The target is the DHHA1 domain-containing protein of Helicobacter pylori.

Target sequence: MGISGLVANNFLKKYSFNRSLCIYRDNKDGYGGSARGDRNFLSQIKTIPLIQAGGHEEAFGLSFAKEDFKKVIKSLQAL

Starting nanobody, numbered sequentially along the chain: QVQLVESGGGLVQPGGRLRLSCAASGFTFSRSSMQWYRQSPGTERELVAAIGRSASNTDYGDSVKGRFTISRDNAKTTVYLEMNSLKPEDTATYYCSAWKGINKYWGRGTQVTVSS

Computed backbone of the complex, before any changes:
């Protein structure tokens, strides 16, 4: 895992005090991420069909393909 | 073991239509999002369409929006791509993909050729 976590934080605006998201390059096929937030965060993430997400409601993991990076970041910023 | 088998590709004239199918097994299909990607020689693989666990949660690549429709049938564990108004630039190998856990799996692809 390179420096992906720090870079990913620069793409999300923190409008909510209770939400954070860290995205990192997982392998040559994709990205992984870790998220914390309120009960609605996971359910909102699950509406994005490009993202595989799972874990606890307030602390969960996510994955998405490298080809989808720009669309995923844009979708996450729109939450 | 995850298996994704695409079918329905072929040769079609510009303005034509095709329907691709991806038969899936080896994971809980109804709990997974599914995607179609495509790649032509000398280019990077690109997203064509994605569908969430809910069939109403869809997304499309900009170049196919309005012309292609993704759908799924959980009883048949199959995802579809309906392609209309086909153009020469849609010529590519089309790949189905799915997640099982944190791992992404790909089919072997089906060739679509749009040529007059």

Every structure and binding outcome here comes from computation rather than experiment.

The first design is p.Gly101His/p.Ile102His, in CDR3. Gly101 makes a backbone hydrogen bond to target Gln52, and Ile102 grazes target Ser63. This binder is predicted to bind more weakly than the starting nanobody, which remains the working design. The histidines hydrogen-bond to target Gln52, Ser63, Asp26 and Asn27, but binder Ser33, Tyr37 and Arg45 lose packing. The new bonds may not repay that loss.

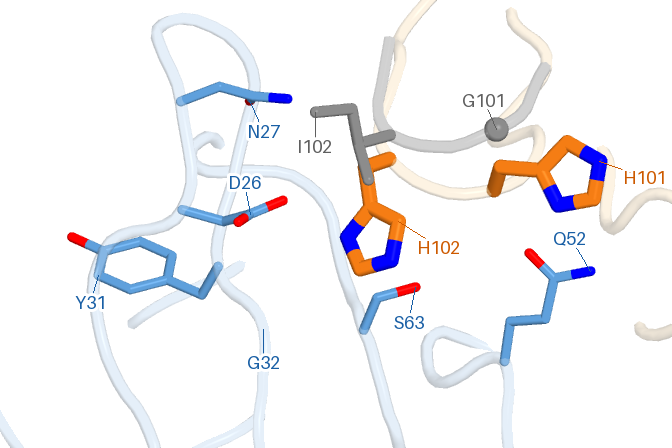
The p.Gly101His/p.Ile102His mutations, with old side chains gray, new ones orange, and target residues, including Asp26, Asn27, Gln52 and Ser63, blue. These views use one predicted model apiece and draw its polar contacts as dashes; the description keeps to bonds found in a majority of the models.

In CDR3, p.Trp99Leu replaces a ring lying against target Gln52, Ser63 and Phe64. The predicted interface is far worse than the working design's. No reliable bound structure emerges; leucine probably cannot cover this surface as a broad, flat ring does.

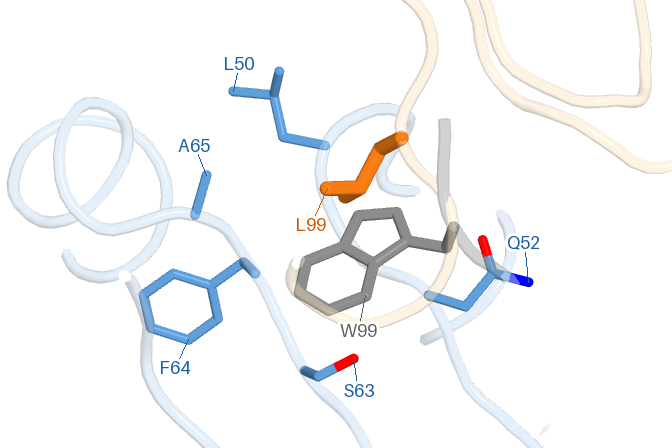
The p.Trp99Leu mutation beside target Gln52, Ser63 and Phe64.

With p.Thr58Pro/p.Gly101Asn, we change a CDR2 threonine brushing target Pro49 and the glycine bonded to target Gln52. Computed affinity is much lower, and the binder's placement is uncertain. Both mutations restrict backbone freedom, so either could be responsible.

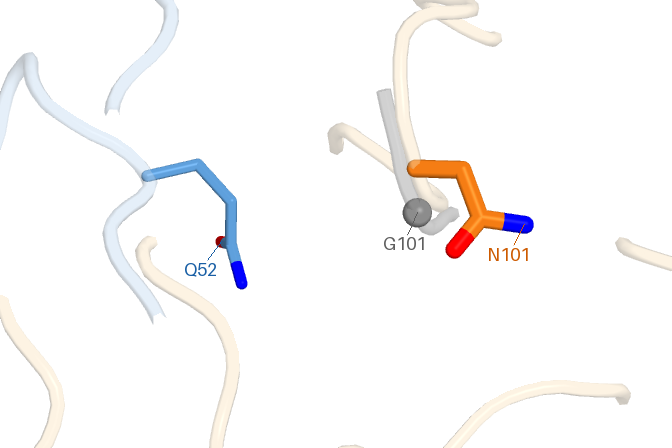
The p.Gly101Asn mutation beside target Gln52.

Next is p.Ala50Trp/p.Ile102Arg. Ala50, in CDR2, rests against target Pro49 and Leu50, while Ile102 just reaches target Ser63. After these mutations, the binder is expected to bind far more loosely. There are no trustworthy contacts to inspect. Tryptophan may overfill the alanine's space, but this pair cannot isolate its effect.

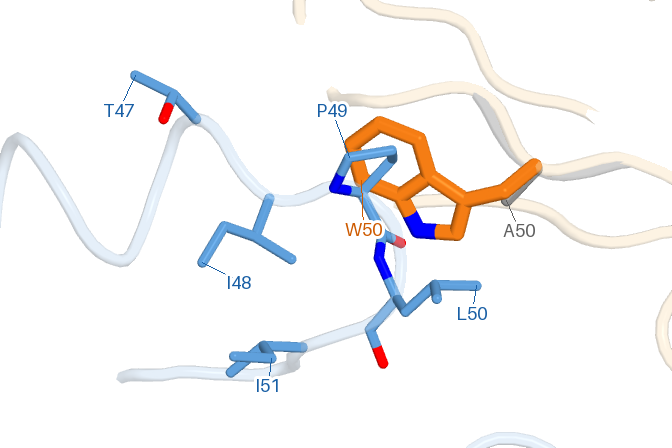
The p.Ala50Trp mutation, overlaid on the earlier complex near target Pro49 and Leu50.

Consider p.Asn57Pro, at a CDR2 residue in glancing contact with target Lys46, Thr47 and Pro49. Should it be adopted, the target is predicted to be held more weakly. Proline does settle against target Thr47 and Pro49, so contacts alone do not explain the loss; its rigid backbone may suit the loop poorly.

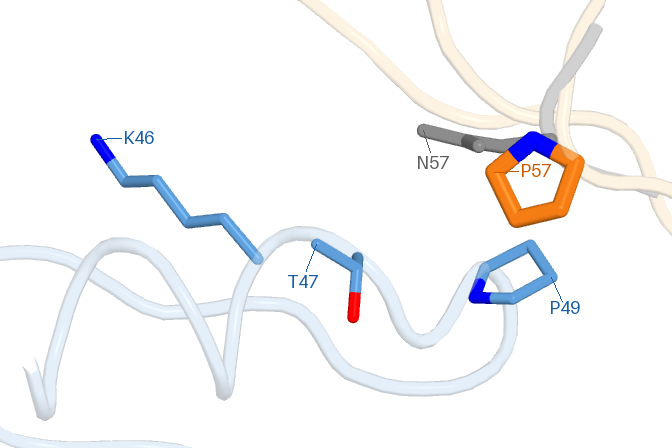
The p.Asn57Pro mutation near target Lys46, Thr47 and Pro49.

Also in CDR2, p.Gly52Asn adds a side chain where glycine scarcely meets target Pro49. Our calculations indicate that it favors complex formation, and this becomes the working design. Asn52 lies against target Thr47 and Pro49 and hydrogen-bonds to the Thr47 backbone. A short amide plausibly fills a gap while satisfying an exposed polar group. Elsewhere, binder Arg31 and Ser33 take over backbone bonding to target Gln52 from Gly101, and binder Arg53 gains a bond to the backbone of target Ala53.

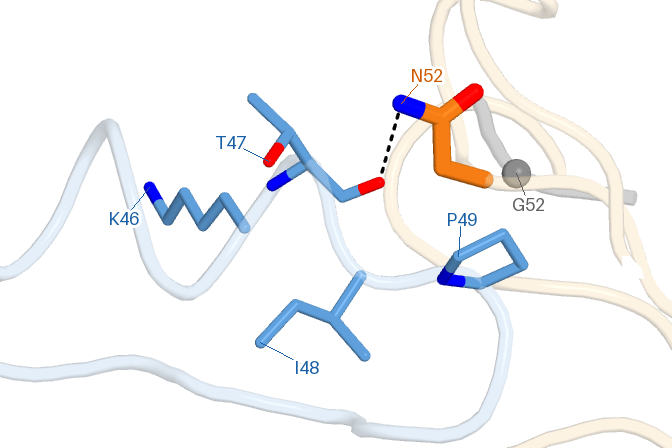
The p.Gly52Asn mutation beside target Thr47 and Pro49.

The design p.Arg31Tyr/p.Ala50Leu alters the CDR1 arginine now bonded to target Gln52 and the alanine against target Pro49 and Leu50. This binder is predicted to bind far more weakly than the working design. Its bound position is unresolved; crowding at position 50 is again plausible, though tyrosine may contribute.

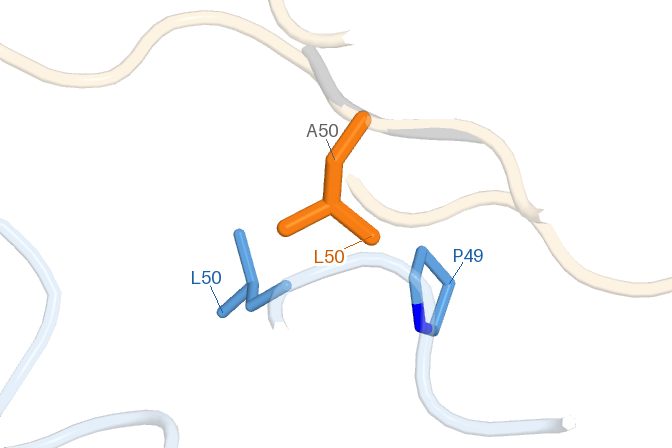
The p.Ala50Leu mutation, overlaid on the earlier complex near target Pro49 and Leu50.

In p.Ile51Phe/p.Trp99Ser, the outgoing isoleucine skims target Pro49, and the tryptophan covers target Gln52, Ser63 and Phe64. The computed interface is far worse, with no dependable geometry. Losing the ring at 99 could suffice, judging from leucine there, but binder Phe51 is not tested separately.

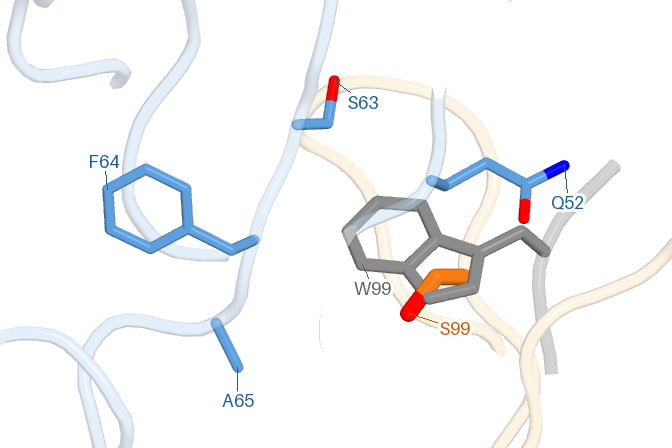
The p.Trp99Ser mutation, overlaid on the earlier complex near target Gln52, Ser63 and Phe64.

Now take p.Asn52Gly/p.Arg53Trp/p.Ala55Gly/p.Ile102Pro. Asn52 engages target Thr47 and Pro49, Arg53 contacts target Lys46 and Ala53, Ala55 has no steady partner, and Ile102 grazes target Ser63. Predicted affinity is much lower, and no credible complex results. Undoing the helpful asparagine probably contributes, and two added glycines might loosen CDR2.

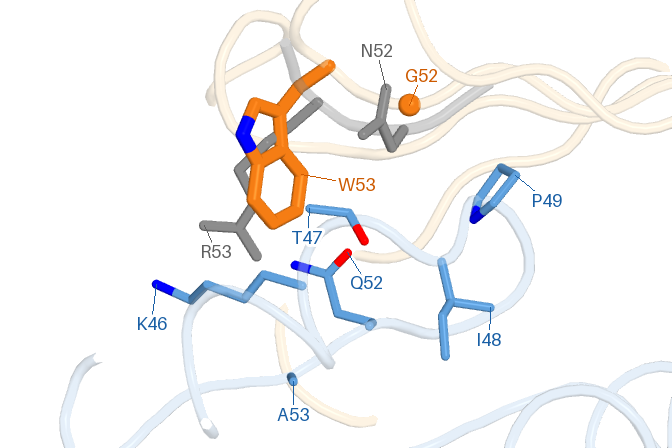
The p.Asn52Gly/p.Arg53Trp mutations near target Lys46, Thr47, Pro49 and Ala53.

The mutation p.Asn57Ala trims a residue that now hydrogen-bonds to the backbone of target Thr47 and leans on target Pro49. The binder is expected to bind about as before, and the working design keeps asparagine. Alanine retains the Pro49 packing without the hydrogen bond, suggesting that this bond adds little.

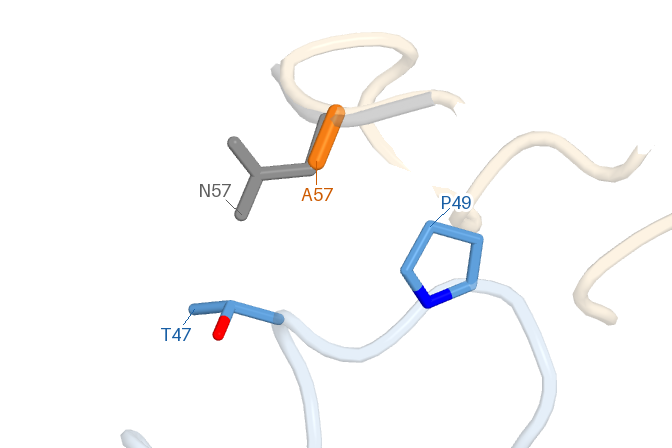
The p.Asn57Ala mutation beside target Thr47 and Pro49.

With p.Asn52Gln/p.Trp99Met, we lengthen the amide at target Thr47 and Pro49 and replace the ring over target Gln52, Ser63 and Phe64. With both adopted, the target is predicted to be held far more weakly. The binder cannot be placed reliably. Glutamine may overshoot its backbone partner, while flexible methionine lacks an aromatic face; either could matter.

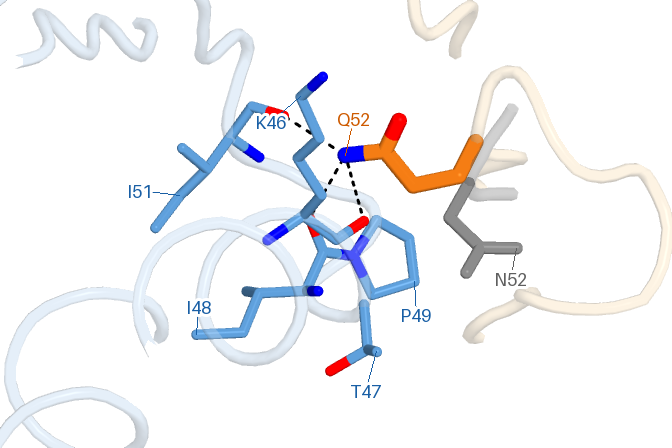
The p.Asn52Gln mutation near target Thr47 and Pro49.

Next comes p.Ser33Thr/p.Thr58Ser/p.Asp59Asn/p.Gly101Leu. Ser33 hydrogen-bonds to target Ile51 and Gln52, Asp59 forms a salt bridge with target Lys71, and Thr58 and Gly101 lightly touch target Pro49 and Gln52, respectively. Our calculations indicate that the combination strongly disfavors complex formation. No firm structure is available. Neutralizing Asp59 would forfeit its salt bridge, but added bulk at 33 or 101 could also hurt.

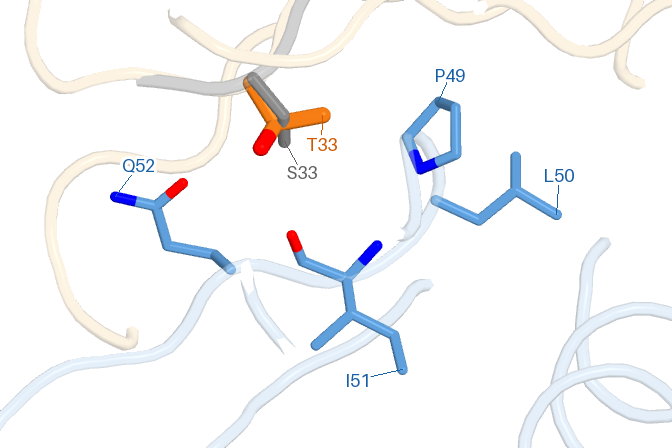
The p.Ser33Thr mutation, overlaid on the earlier complex near target Ile51 and Gln52.

The design p.Arg31Lys/p.Ile102Pro changes the arginine with a backbone bond to target Gln52 and the isoleucine brushing target Ser63. This binder is predicted to bind more strongly and becomes the working design. Both contacts stay the same, so they do not explain the gain. Proline might steady CDR3, though its effect cannot be separated from lysine's.

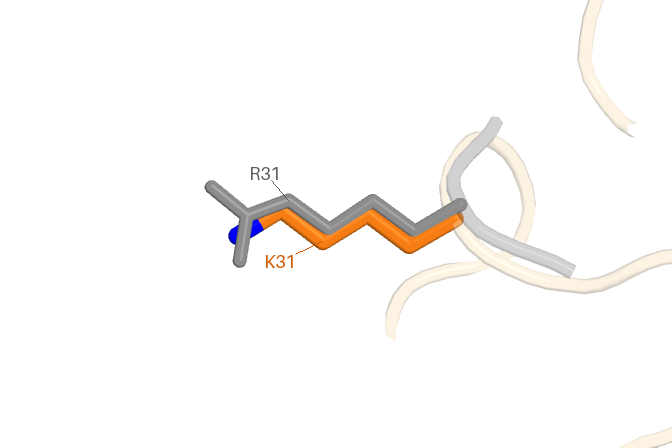
The p.Arg31Lys mutation, with no target residue near enough to draw.

In p.Lys31Asn/p.Arg53Phe/p.Asn57Asp/p.Trp99Tyr, the outgoing Lys31 has a backbone bond to target Gln52. Arg53 bonds to target Ala53 but lies against target Lys46, another positive charge. Asn57 contacts target Thr47 and Pro49, and Trp99 covers target Gln52, Ser63 and Phe64. The predicted interface is better, and all four mutations enter the working design.

Asn31 keeps the backbone bond. Phe53 gives up the Ala53 bond but rests against target Lys46 without charge repulsion, a plausible benefit. Asp57 retains only the packing against target Pro49, and Tyr99 keeps a ring over target Gln52 and Ser63. Binder Ser33 and Pro102 pick up hydrogen bonds to target Ile51 and Ser63, respectively. No single mutation can take the credit.

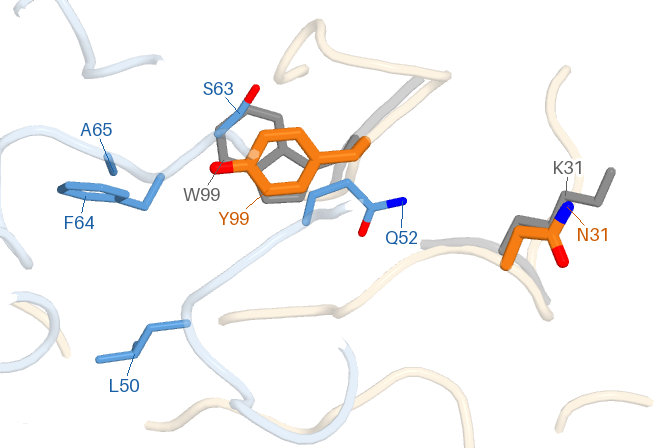
The p.Lys31Asn/p.Trp99Tyr mutations, with target Gln52, Ser63 and Phe64.

On its own, p.Ala50Trp enlarges the methyl group facing target Pro49 and Leu50. Computed affinity is far lower, with no convincing bound arrangement. Here tryptophan is isolated as the cause, probably because the target loop sits too close to admit it.

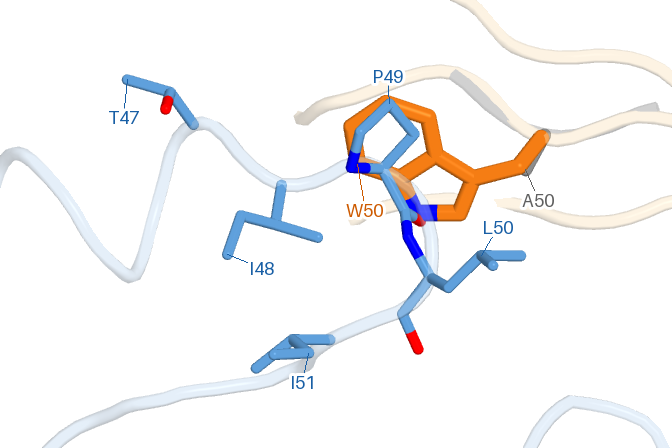
The p.Ala50Trp mutation, superimposed on the earlier complex beside target Pro49 and Leu50.

The mutation p.Phe53Ile replaces the ring resting against target Lys46. After this change, the binder is expected to bind more loosely. Isoleucine hardly reaches that lysine, and binder Tyr37 loses its packing against target Glu67. Since arginine and phenylalanine both pack here, reach seems to matter beyond hydrophobicity alone.

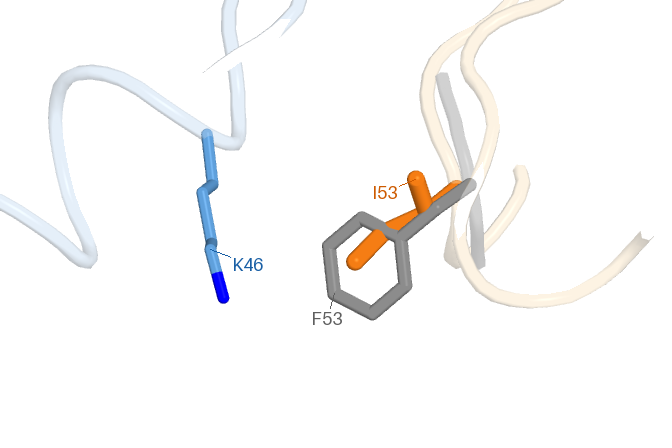
The p.Phe53Ile mutation beside target Lys46.

The best design overall carries p.Arg31Asn/p.Gly52Asn/p.Arg53Phe/p.Asn57Asp/p.Trp99Tyr/p.Ile102Pro. Its predicted binding is far better than the starting nanobody's, and its interface is modelled with confidence.

Final sequence: QVQLVESGGGLVQPGGRLRLSCAASGFTFSNSSMQWYRQSPGTERELVAAINFSASDTDYGDSVKGRFTISRDNAKTTVYLEMNSLKPEDTATYYCSAYKGPNKYWGRGTQVTVSS

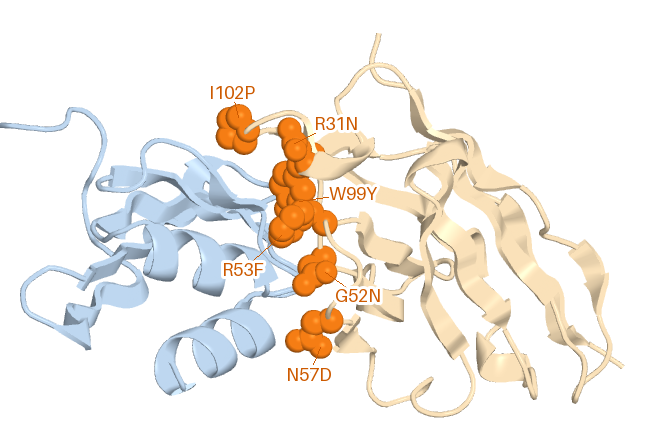
The final complex, with the target pale blue, the binder pale orange, and side chains that differ from the start as orange spheres.

Around the target's Lys46 to Leu50 stretch, the predictions favor a closely fitted CDR2: small alanine at 50, asparagine at 52 to reach the target backbone, and phenylalanine over isoleucine at 53. Binder position 57 tolerates alanine and, in combination, aspartate. Over target Gln52 and Ser63, they favor an aromatic residue at binder position 99, with hydrogen bonds from binder Asn31, Ser33 and Pro102, whose individual value is untested.

The modelled interface also retains binder Tyr37 against target Glu67 and Asp68, binder Leu47 against target Leu50 and Lys71, and salt bridges from binder Arg45 and Asp59 to target Glu67 and Lys71, respectively. In the binder, the predictions argue against bulk at 50, proline at 57, a nonaromatic residue at 99 and, more tentatively, replacing Gly101, which is only ever changed alongside other residues.